# Nanobody mutations against a SpoU-type methyltransferase domain

The target was a tRNA/rRNA methyltransferase SpoU type domain-containing protein from Pyrodictiaceae.

Target sequence: MRPKIVVVFYHPKDPANVEDMKRIVEDFGGDLLIIPRKGVLEDHPNAVSFEEAVSRIRSCEKILLETYGFNRLDEIDLECSRCIAIIVGAEDYGVPQTVGEKFSPDVVARIPMAVEGMSYNVVSTVVMALAEIVYKCRST

Starting nanobody (numbered sequentially, like the target): DVQLVESGGGLVQPGGSLRLSCAASESTSLRYAMAWYRQGPGEQRELVAVIQRSGSTNYADSVKGRFTISRDNAKNMVYLLMSNLRPEDTAVYYCNRNPYAPWGQGTQVTVSS

The two are predicted to dock like this:
């Protein structure tokens, strides 16, 4: 069963990340939703309100990706028969606590990182998450 | 939504031991990693220990070697065995599946002579 995939990008800062994200999400057959921060990308075709994003992913298995997530994405048991939503936060401040509570994620996960204090940018993190989901949910 | 109930706290002397328990209302809530957090007086809540569904564990440096997290998936339980307790371990202890999920009441651990 191949799940429907939605990516929610909360408060993107860099328009280049949004354009890269859009291409990659669409290449995986998913939908990108952006929740713009004030003054940044509010007119983008994929821009939606916070409330609309929450409504669109309500029935999905919701994965919030954070560098400090204590679930390893490769170790979680995904519900592949549902829509899967990937939520990522702002490049500079992630997802604030009160915002994360309103998203109501089912799991907060990380991609295992290479050693040496590097963090991958948000687009690379989503690519790796999408690849993992496709692999885990391949069932014929 | 899943409810998590912490228990097993109490007053204990320095050097003593306690085992905290976390009961989940439904088995599906333990599909993922579980964690213990603590919050001391006037402090922010901090992560103490994590256990993956696989059984892999990680600990905060301040408790490494003294605390052991474990889980019994068949019983929907998560435990924290605390040994060699110190006054600075005094806190309310919480379990949760992620920091955005609703918090339970916690269980108070007080370490004093």
């Amino acid at each position: 069963m191949r799940p429907k995939i939605v990516v929610v990008f909360y408060h993107p800062k860099d328009p280049a990340n949004v354009e890269d994200m859009k291409r990659i999400v669409e290449d995986f057959g998913g939908d990108l939703l952006i929740i713009p921060r004030k003054g940044v990308l509010e007119d983008h075709p994929n821009a939606v309100s916070f409330e609309e994003a929450v409504s669109r992913i309500r029935s999905c298995e919701k994965i919030l990706l954070e560098t400090y997530g204590f679930n390893r994405l490769d170790e979680i048991d995904l519900e592949c028969s549902r829509c899967i939503a990937i939520i990522v936060g702002a490049e500079d401040y992630g997802v604030p606590q009160t915002v994360g509570e309103k998203f109501s994620p089912d799991v907060v996960a990380r991609i295992p990182m290479a050693v040496e204090g590097m963090s991958y940018n948000v687009v690379s993190t989503v690519v790796m998450a999408l690849a993992e989901i496709v692999y885990k949910c391949r069932s014929t | 939504d899943v409810q998590l109930v912490e228990s097993g706290g109490g007053l204990v002397q320095p050097g003593g031991s306690l085992r905290l328990s976390c009961a989940a209302s439904e088995s599906t809530s333990l599909r993922y990693a579980m964690a213990w957090y603590r919050q001391g007086p006037g402090e922010q809540r901090e992560l103490v220990a994590v256990i993956q569904r696989s059984g892999s564990t990680n600990y905060a440096d301040s408790v490494k070697g003294r605390f052991t997290i474990s889980r019994d998936n068949a019983k929907n339980m998560v435990y924290l065995l605390m040994s060699n307790l110190r006054p600075e371990d005094t806190a309310v202890y919480y379990c949760n599946r992620n920091p955005y999920a609703p918090w339970g009441q916690g269980t108070q651990v007080t370490v004093s002579s």

All structures and all effects on binding described here were computed, not measured.

1. Y100R, in CDR3, was predicted to impair binding relative to the starting design. The binder's Tyr100 had rested against target Leu64, Gln97, Gly100, Glu101, Pro105 and Val108, and hydrogen-bonded to Glu66 and the Val95 backbone. Arginine kept most of these contacts, formed a salt bridge with Glu66 and added backbone hydrogen bonds. Those gains may not have repaid the cost of placing a charge among partly nonpolar neighbors.

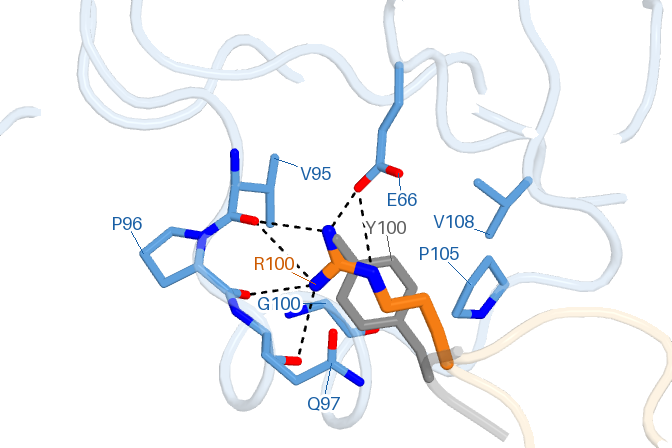
Y100R beside target Glu66, Val95, Pro96, Gln97, Gly100, Pro105 and Val108, with the old side chain in gray, the new one in orange and target residues in blue. The close-ups each come from a single predicted structure, whose polar contacts are dashed; the description keeps to bonds found in a majority of the models.

2. A33Q, in CDR1, left predicted binding about the same. Alanine had touched target Phe70 and Asn71 and hydrogen-bonded to Asn71 through its backbone. Glutamine also bonded to Asn71 but gave up the packing. Binder Leu47 and Arg53 gained contacts while Arg31 and Tyr32 lost some, and the starting design remained the running best.

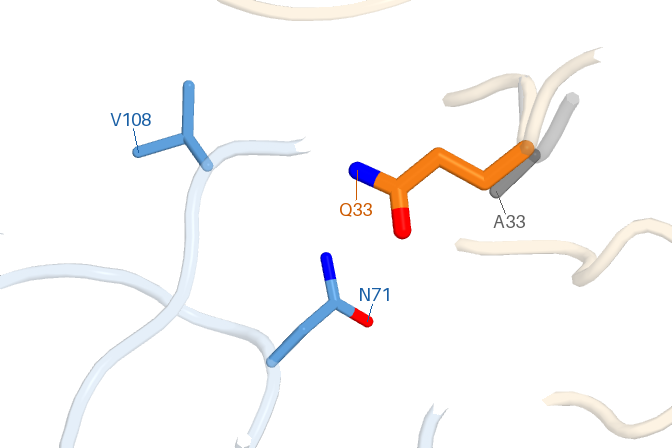
A33Q near target Asn71 and Val108, with the old binder laid onto the new pose.

3. With Y100F, predicted binding was essentially unchanged. Removing the hydroxyl ended the hydrogen bonds to target Glu66 and Val95, but the ring kept most of its neighbors and reached Tyr68. Binder Arg53 also gained a salt bridge with target Asp77. The hydroxyl appeared dispensable, although the mutation was not carried forward.

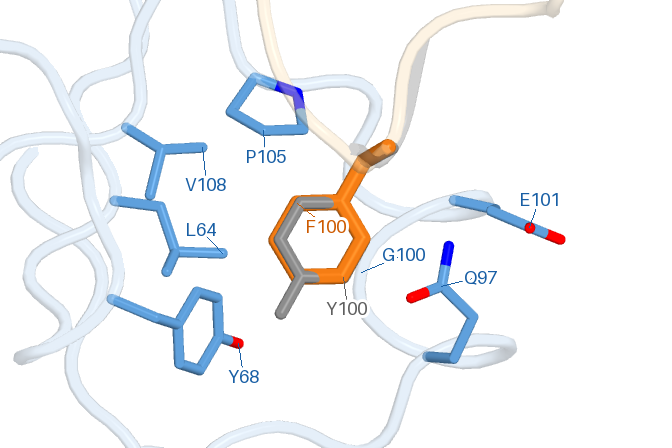
Y100F among target Leu64, Tyr68, Gln97, Gly100, Glu101, Pro105 and Val108.

4. Y100L was predicted to improve binding, and this design became the running best. Leucine lost tyrosine's contacts with target Leu64, Glu66 and Val95, kept Gln97, Gly100, Glu101, Pro105 and Val108, and added Tyr68. Elsewhere, binder Arg31 drew closer to target Asp77 and framework Tyr37 met target Phe70, while binder Pro99 lost a hydrogen bond to target Gln97. A compact aliphatic group may have let the whole binder seat better than a ring did.

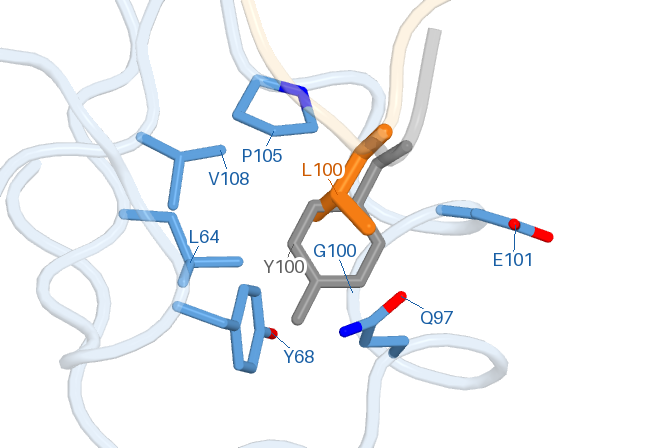
Y100L with target Leu64, Tyr68, Gln97, Gly100, Glu101, Pro105 and Val108.

5. Predicted binding was weaker with Q52Y, in CDR2. In the running best, glutamine hydrogen-bonded to the backbone of target Phe70 and Arg72 and lay against Arg72 and Glu75. Tyrosine preserved the packing but neither bond, and binder Asn98 lost its bond to target Pro105. The small, flexible amide was probably better suited to this exposed stretch of loop backbone.

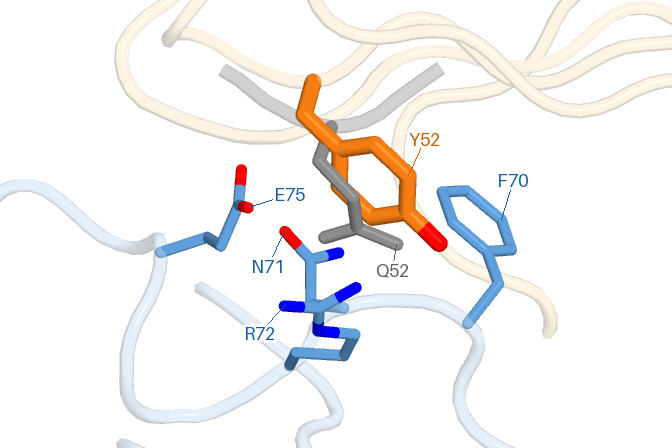
Q52Y beside target Phe70, Asn71, Arg72 and Glu75.

6. Q52W was predicted to impair binding severely. Tryptophan made none of glutamine's hydrogen bonds and lay against target Asn71 and Asp77 as the binder moved to a different position. Binder Arg31 lost its salt bridge with target Glu61 and its bonds to Asp77, and ended up near the positively charged Arg82. A new salt bridge from binder Arg53 to target Glu79 did not compensate. The indole was apparently too bulky for the original arrangement.

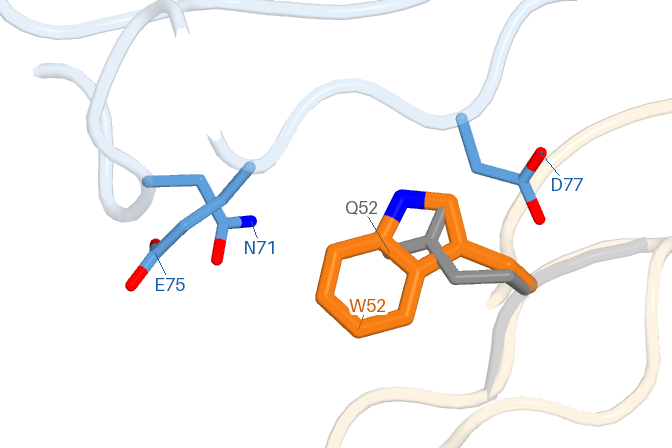
Q52W near target Asn71, Glu75 and Asp77, with the old binder laid onto the new pose.

7. P99E, in CDR3, had little effect on predicted binding and was not retained. Like proline, glutamate lay against target Tyr68, Gly69, Phe70 and Val108, and it added a hydrogen bond to the Phe70 backbone. Binder Ala101 gained contact with target Glu101, but binder Asn98 lost its bonds to target Pro105 and Asp106. Gains and losses along the loop seemed to cancel.

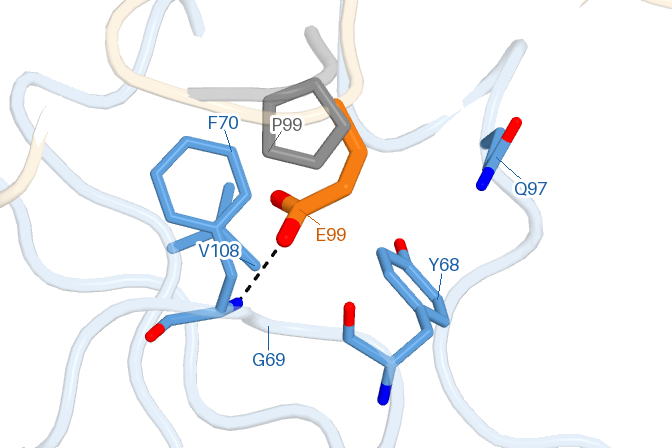
P99E with target Tyr68, Gly69, Phe70, Gln97 and Val108.

8. Under L100A, predicted binding became weaker. Alanine still touched target Glu101 and Pro105 but no longer reached leucine's other partners, Tyr68, Gln97, Gly100 and Val108. Binder Pro99 regained its hydrogen bond to target Gln97, which was not enough. A methyl group presumably left too much of the site unfilled.

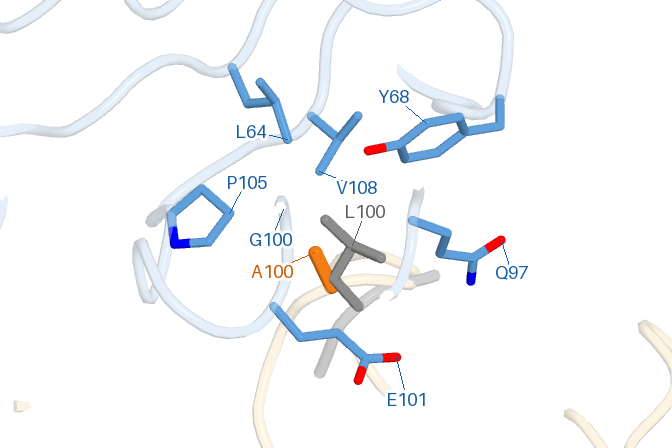
L100A among target Leu64, Tyr68, Gln97, Gly100, Glu101, Pro105 and Val108.

9. A33V was predicted to impair binding. Although larger than alanine, valine only grazed target Phe70 and Asn71, and the backbone hydrogen bond to Asn71 disappeared. Binder Arg31 lost its hold on target Asp77, while CDR2 made new polar contacts with target Glu75, Asp77 and Glu79. Branching next to the backbone may have held CDR1 away from the target in a way that the more flexible glutamine had not.

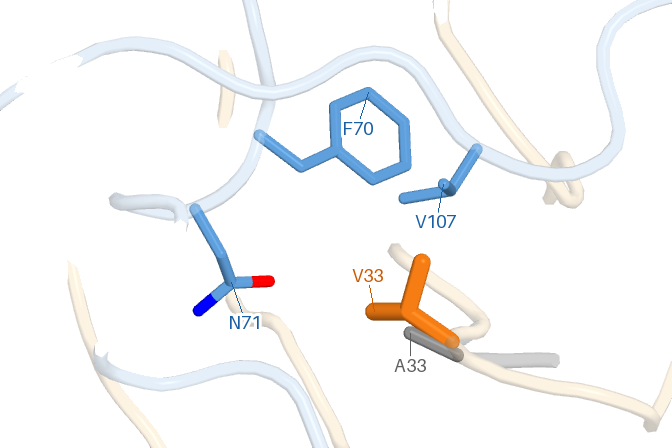
A33V near target Phe70, Asn71 and Val107, with the old binder laid onto the new pose.

10. V50M, in CDR2, gave weaker predicted binding. Both valine and methionine contacted target Phe70, so the longer side chain found no new partner. Binder Gln52 lost its bond to the target Arg72 backbone, and binder Arg31 loosened from target Asp77 and approached Arg82. The extra length may have nudged the binder out of register.

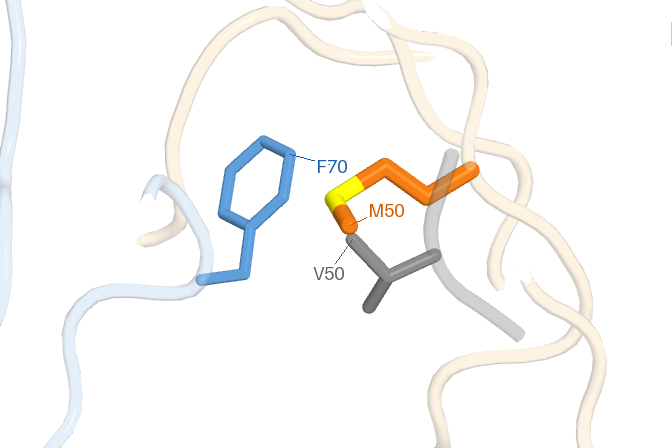
V50M beside target Phe70.

11. Predicted binding was about the same after L100I. Isoleucine kept leucine's contacts with target Gln97, Gly100, Glu101, Pro105 and Val108, missing only Tyr68. A hydrogen bond to the target Asp106 backbone passed from binder Asn98 to binder Arg97. The site seemed to accept either aliphatic isomer, and leucine stayed.

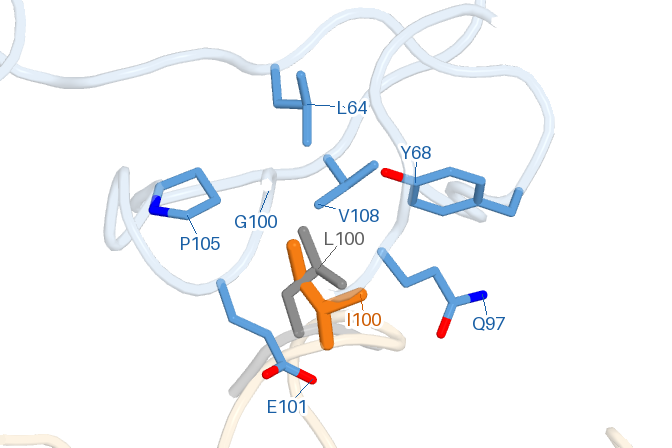
L100I with target Leu64, Tyr68, Gln97, Gly100, Glu101, Pro105 and Val108.

12. N98Q, in CDR3, was predicted neither to improve nor to impair binding appreciably. Asparagine had hydrogen-bonded to the backbone of target Pro105 and Asp106 and touched Val108. Glutamine kept Pro105 and Val108 and added Val107, while binder Arg97 took over the bond to Asp106. Binder Arg31 and Leu100 each lost some contact. The longer amide offered no net advantage and was not kept.

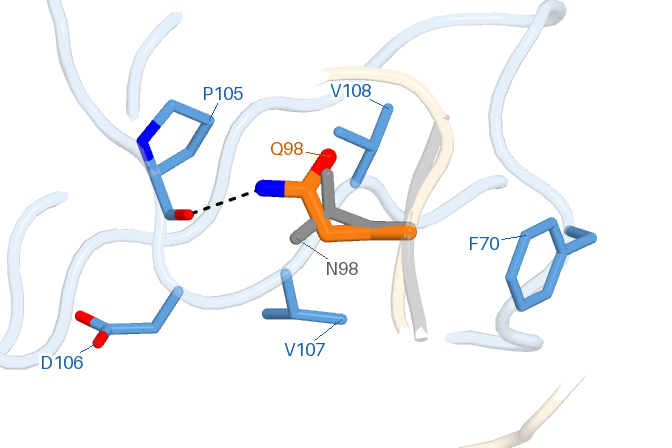
N98Q beside target Phe70, Pro105, Asp106, Val107 and Val108.

13. A33G made predicted binding stronger and joined Y100L in the running best. Glycine retained the backbone hydrogen bond to target Asn71 and gave up alanine's packing against Phe70 and Asn71. No new contact accounted for the gain. Removing the methyl group may have relieved crowding or allowed a more comfortable backbone conformation.

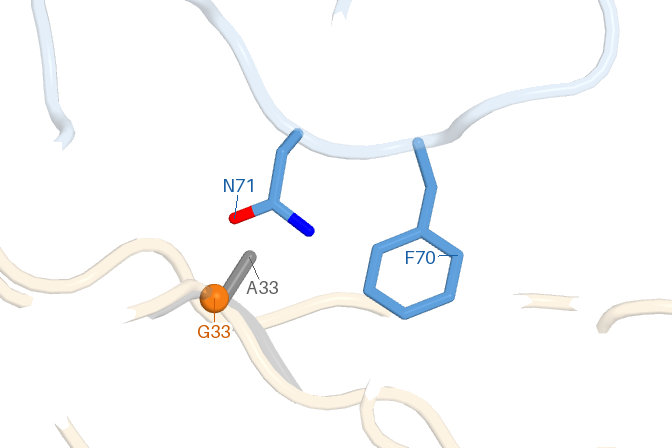
A33G next to target Phe70 and Asn71.

14. P99R was predicted to impair binding. Of proline's partners, target Tyr68, Gly69, Phe70 and Val108, arginine kept only Tyr68. New contacts from binder Asn98 to target Val107 and from binder Ala101 to target Glu101 did not make up the difference. Since glutamate had preserved the packing and been tolerated, the lost packing was a likelier cause than the loss of the proline ring itself.

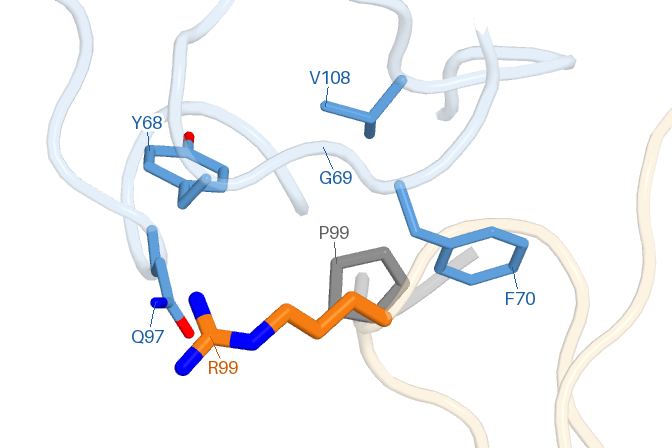
P99R with target Tyr68, Gly69, Phe70, Gln97 and Val108.

15. With G33D, predicted binding was much weaker. Aspartate touched target Phe70 and Asn71 and hydrogen-bonded to Asn71, but glycine's backbone bond was gone. Binder Tyr32 lost target Ile76, binder Gln52 lost its bond to target Phe70, and binder Arg31 left target Glu79 and came near Arg82. A short, charged side chain was probably hard to accommodate at so close an approach.

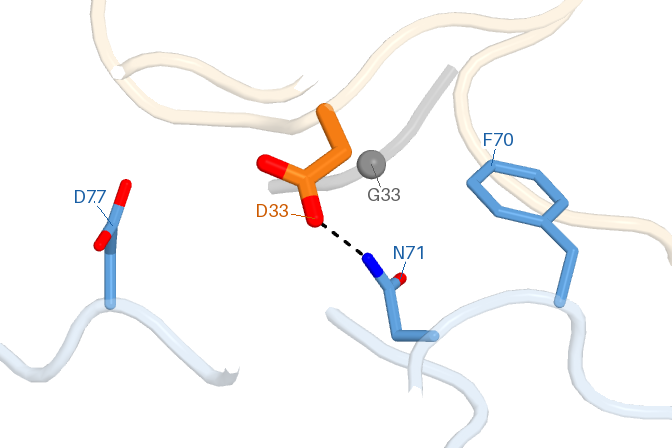
G33D near target Phe70, Asn71 and Asp77.

16. R97Y, in CDR3, was predicted to improve binding and was added to the running best. Arginine and tyrosine both hydrogen-bonded to target Asn71 through the binder backbone, and the ring gained no direct partner. Binder Ser54 formed a backbone hydrogen bond with target Glu75, while binder Tyr32, Asn98 and Pro99 each lost some packing. The contacts did not explain the improvement, which may have arisen indirectly through the shape of the loop.

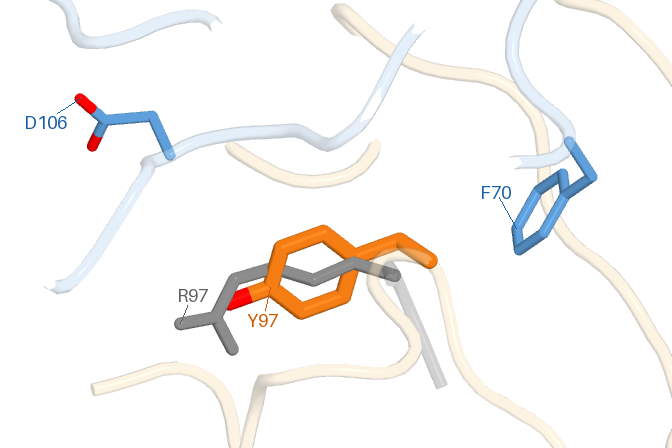
R97Y with target Phe70 and Asp106.

17. G33W was predicted to impair binding drastically. Glycine had bonded to target Asn71 through its backbone, whereas with tryptophan the binder could not be placed reliably on the target, so no new contacts could be assigned. Most likely the large, rigid indole had no room where CDR1 met the target loop.

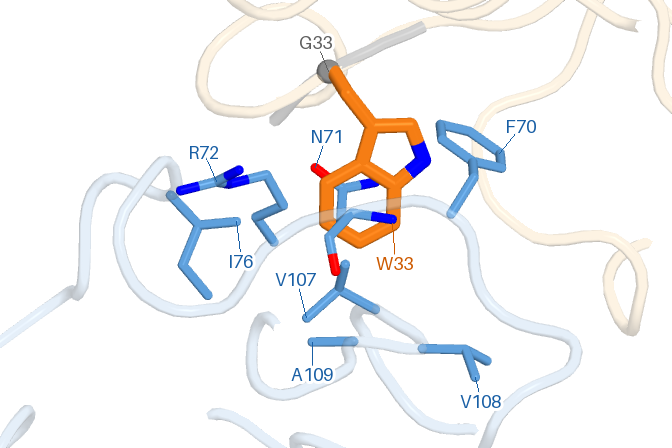
G33W laid onto the earlier design's pose, with target Phe70, Asn71, Arg72, Ile76, Val107, Val108 and Ala109.

18. R31K, in CDR1, left predicted binding much as it was and was not adopted. Arginine had formed a salt bridge with target Asp77, hydrogen-bonded to the backbone of Asp77 and Leu78, and touched Glu79. Lysine kept the backbone-to-backbone bond with Asp77 but formed its salt bridges with Glu61 and Glu79. Binder Arg53 gained target Ile76, and binder Leu47 lost target Phe70. This acidic patch appeared to suit either positive side chain.

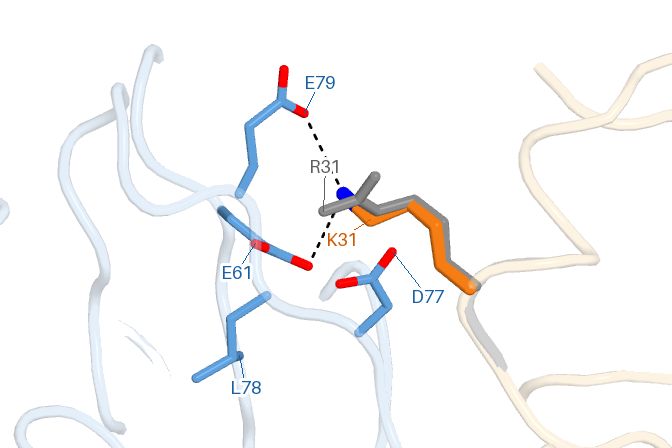
R31K among target Glu61, Asp77, Leu78 and Glu79.

The best design overall was design 16, which carried A33G/R97Y/Y100L. Its predicted binding was much stronger than that of the starting nanobody, and its interface was modelled with confidence.

Final sequence: DVQLVESGGGLVQPGGSLRLSCAASESTSLRYGMAWYRQGPGEQRELVAVIQRSGSTNYADSVKGRFTISRDNAKNMVYLLMSNLRPEDTAVYYCNYNPLAPWGQGTQVTVSS

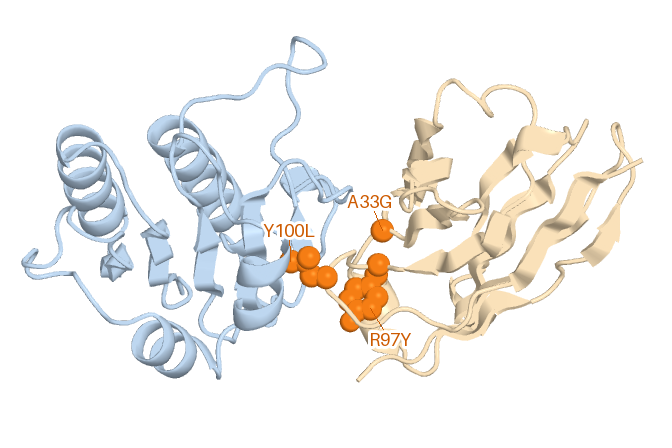
The whole final complex, with the target in pale blue, the binder in pale orange and the side chains that differ from the start as orange spheres.

The predictions favored a binder that fitted closely around the target loop bearing Phe70 and Asn71. Binder Ala35, Tyr37, Leu47, Val50 and Pro99 surrounded Phe70, while the backbones of residues 33 and 97 bonded to Asn71. Glycine did best at position 33, where alanine and glutamine were workable and valine, aspartate and tryptophan were unfavorable. Tyrosine was preferred to arginine at position 97, for reasons that remained unclear, and valine to methionine at position 50.

In the rest of CDR3, the predictions favored leucine or isoleucine at position 100, against target Gln97, Gly100, Glu101, Pro105 and Val108. Aromatic rings did less well there, and arginine and alanine both weakened predicted binding. Position 99 suited proline or glutamate, which kept contact with target Phe70 and Val108, but not arginine. Either asparagine or glutamine served at position 98, bonding to the target backbone at Pro105.

On the polar side of the interface, the favored design placed a positive side chain at position 31 near target Asp77 and Glu79, with binder Tyr32, Arg53 and Ser54 engaging target Glu61, Asp77 and Glu75, respectively. Glutamine at position 52 bonded to the target's loop backbone, and aromatic replacements were best avoided. Across the site, the predictions favored side chains that fitted without disturbing their neighbors over those that merely added bulk or polar contacts.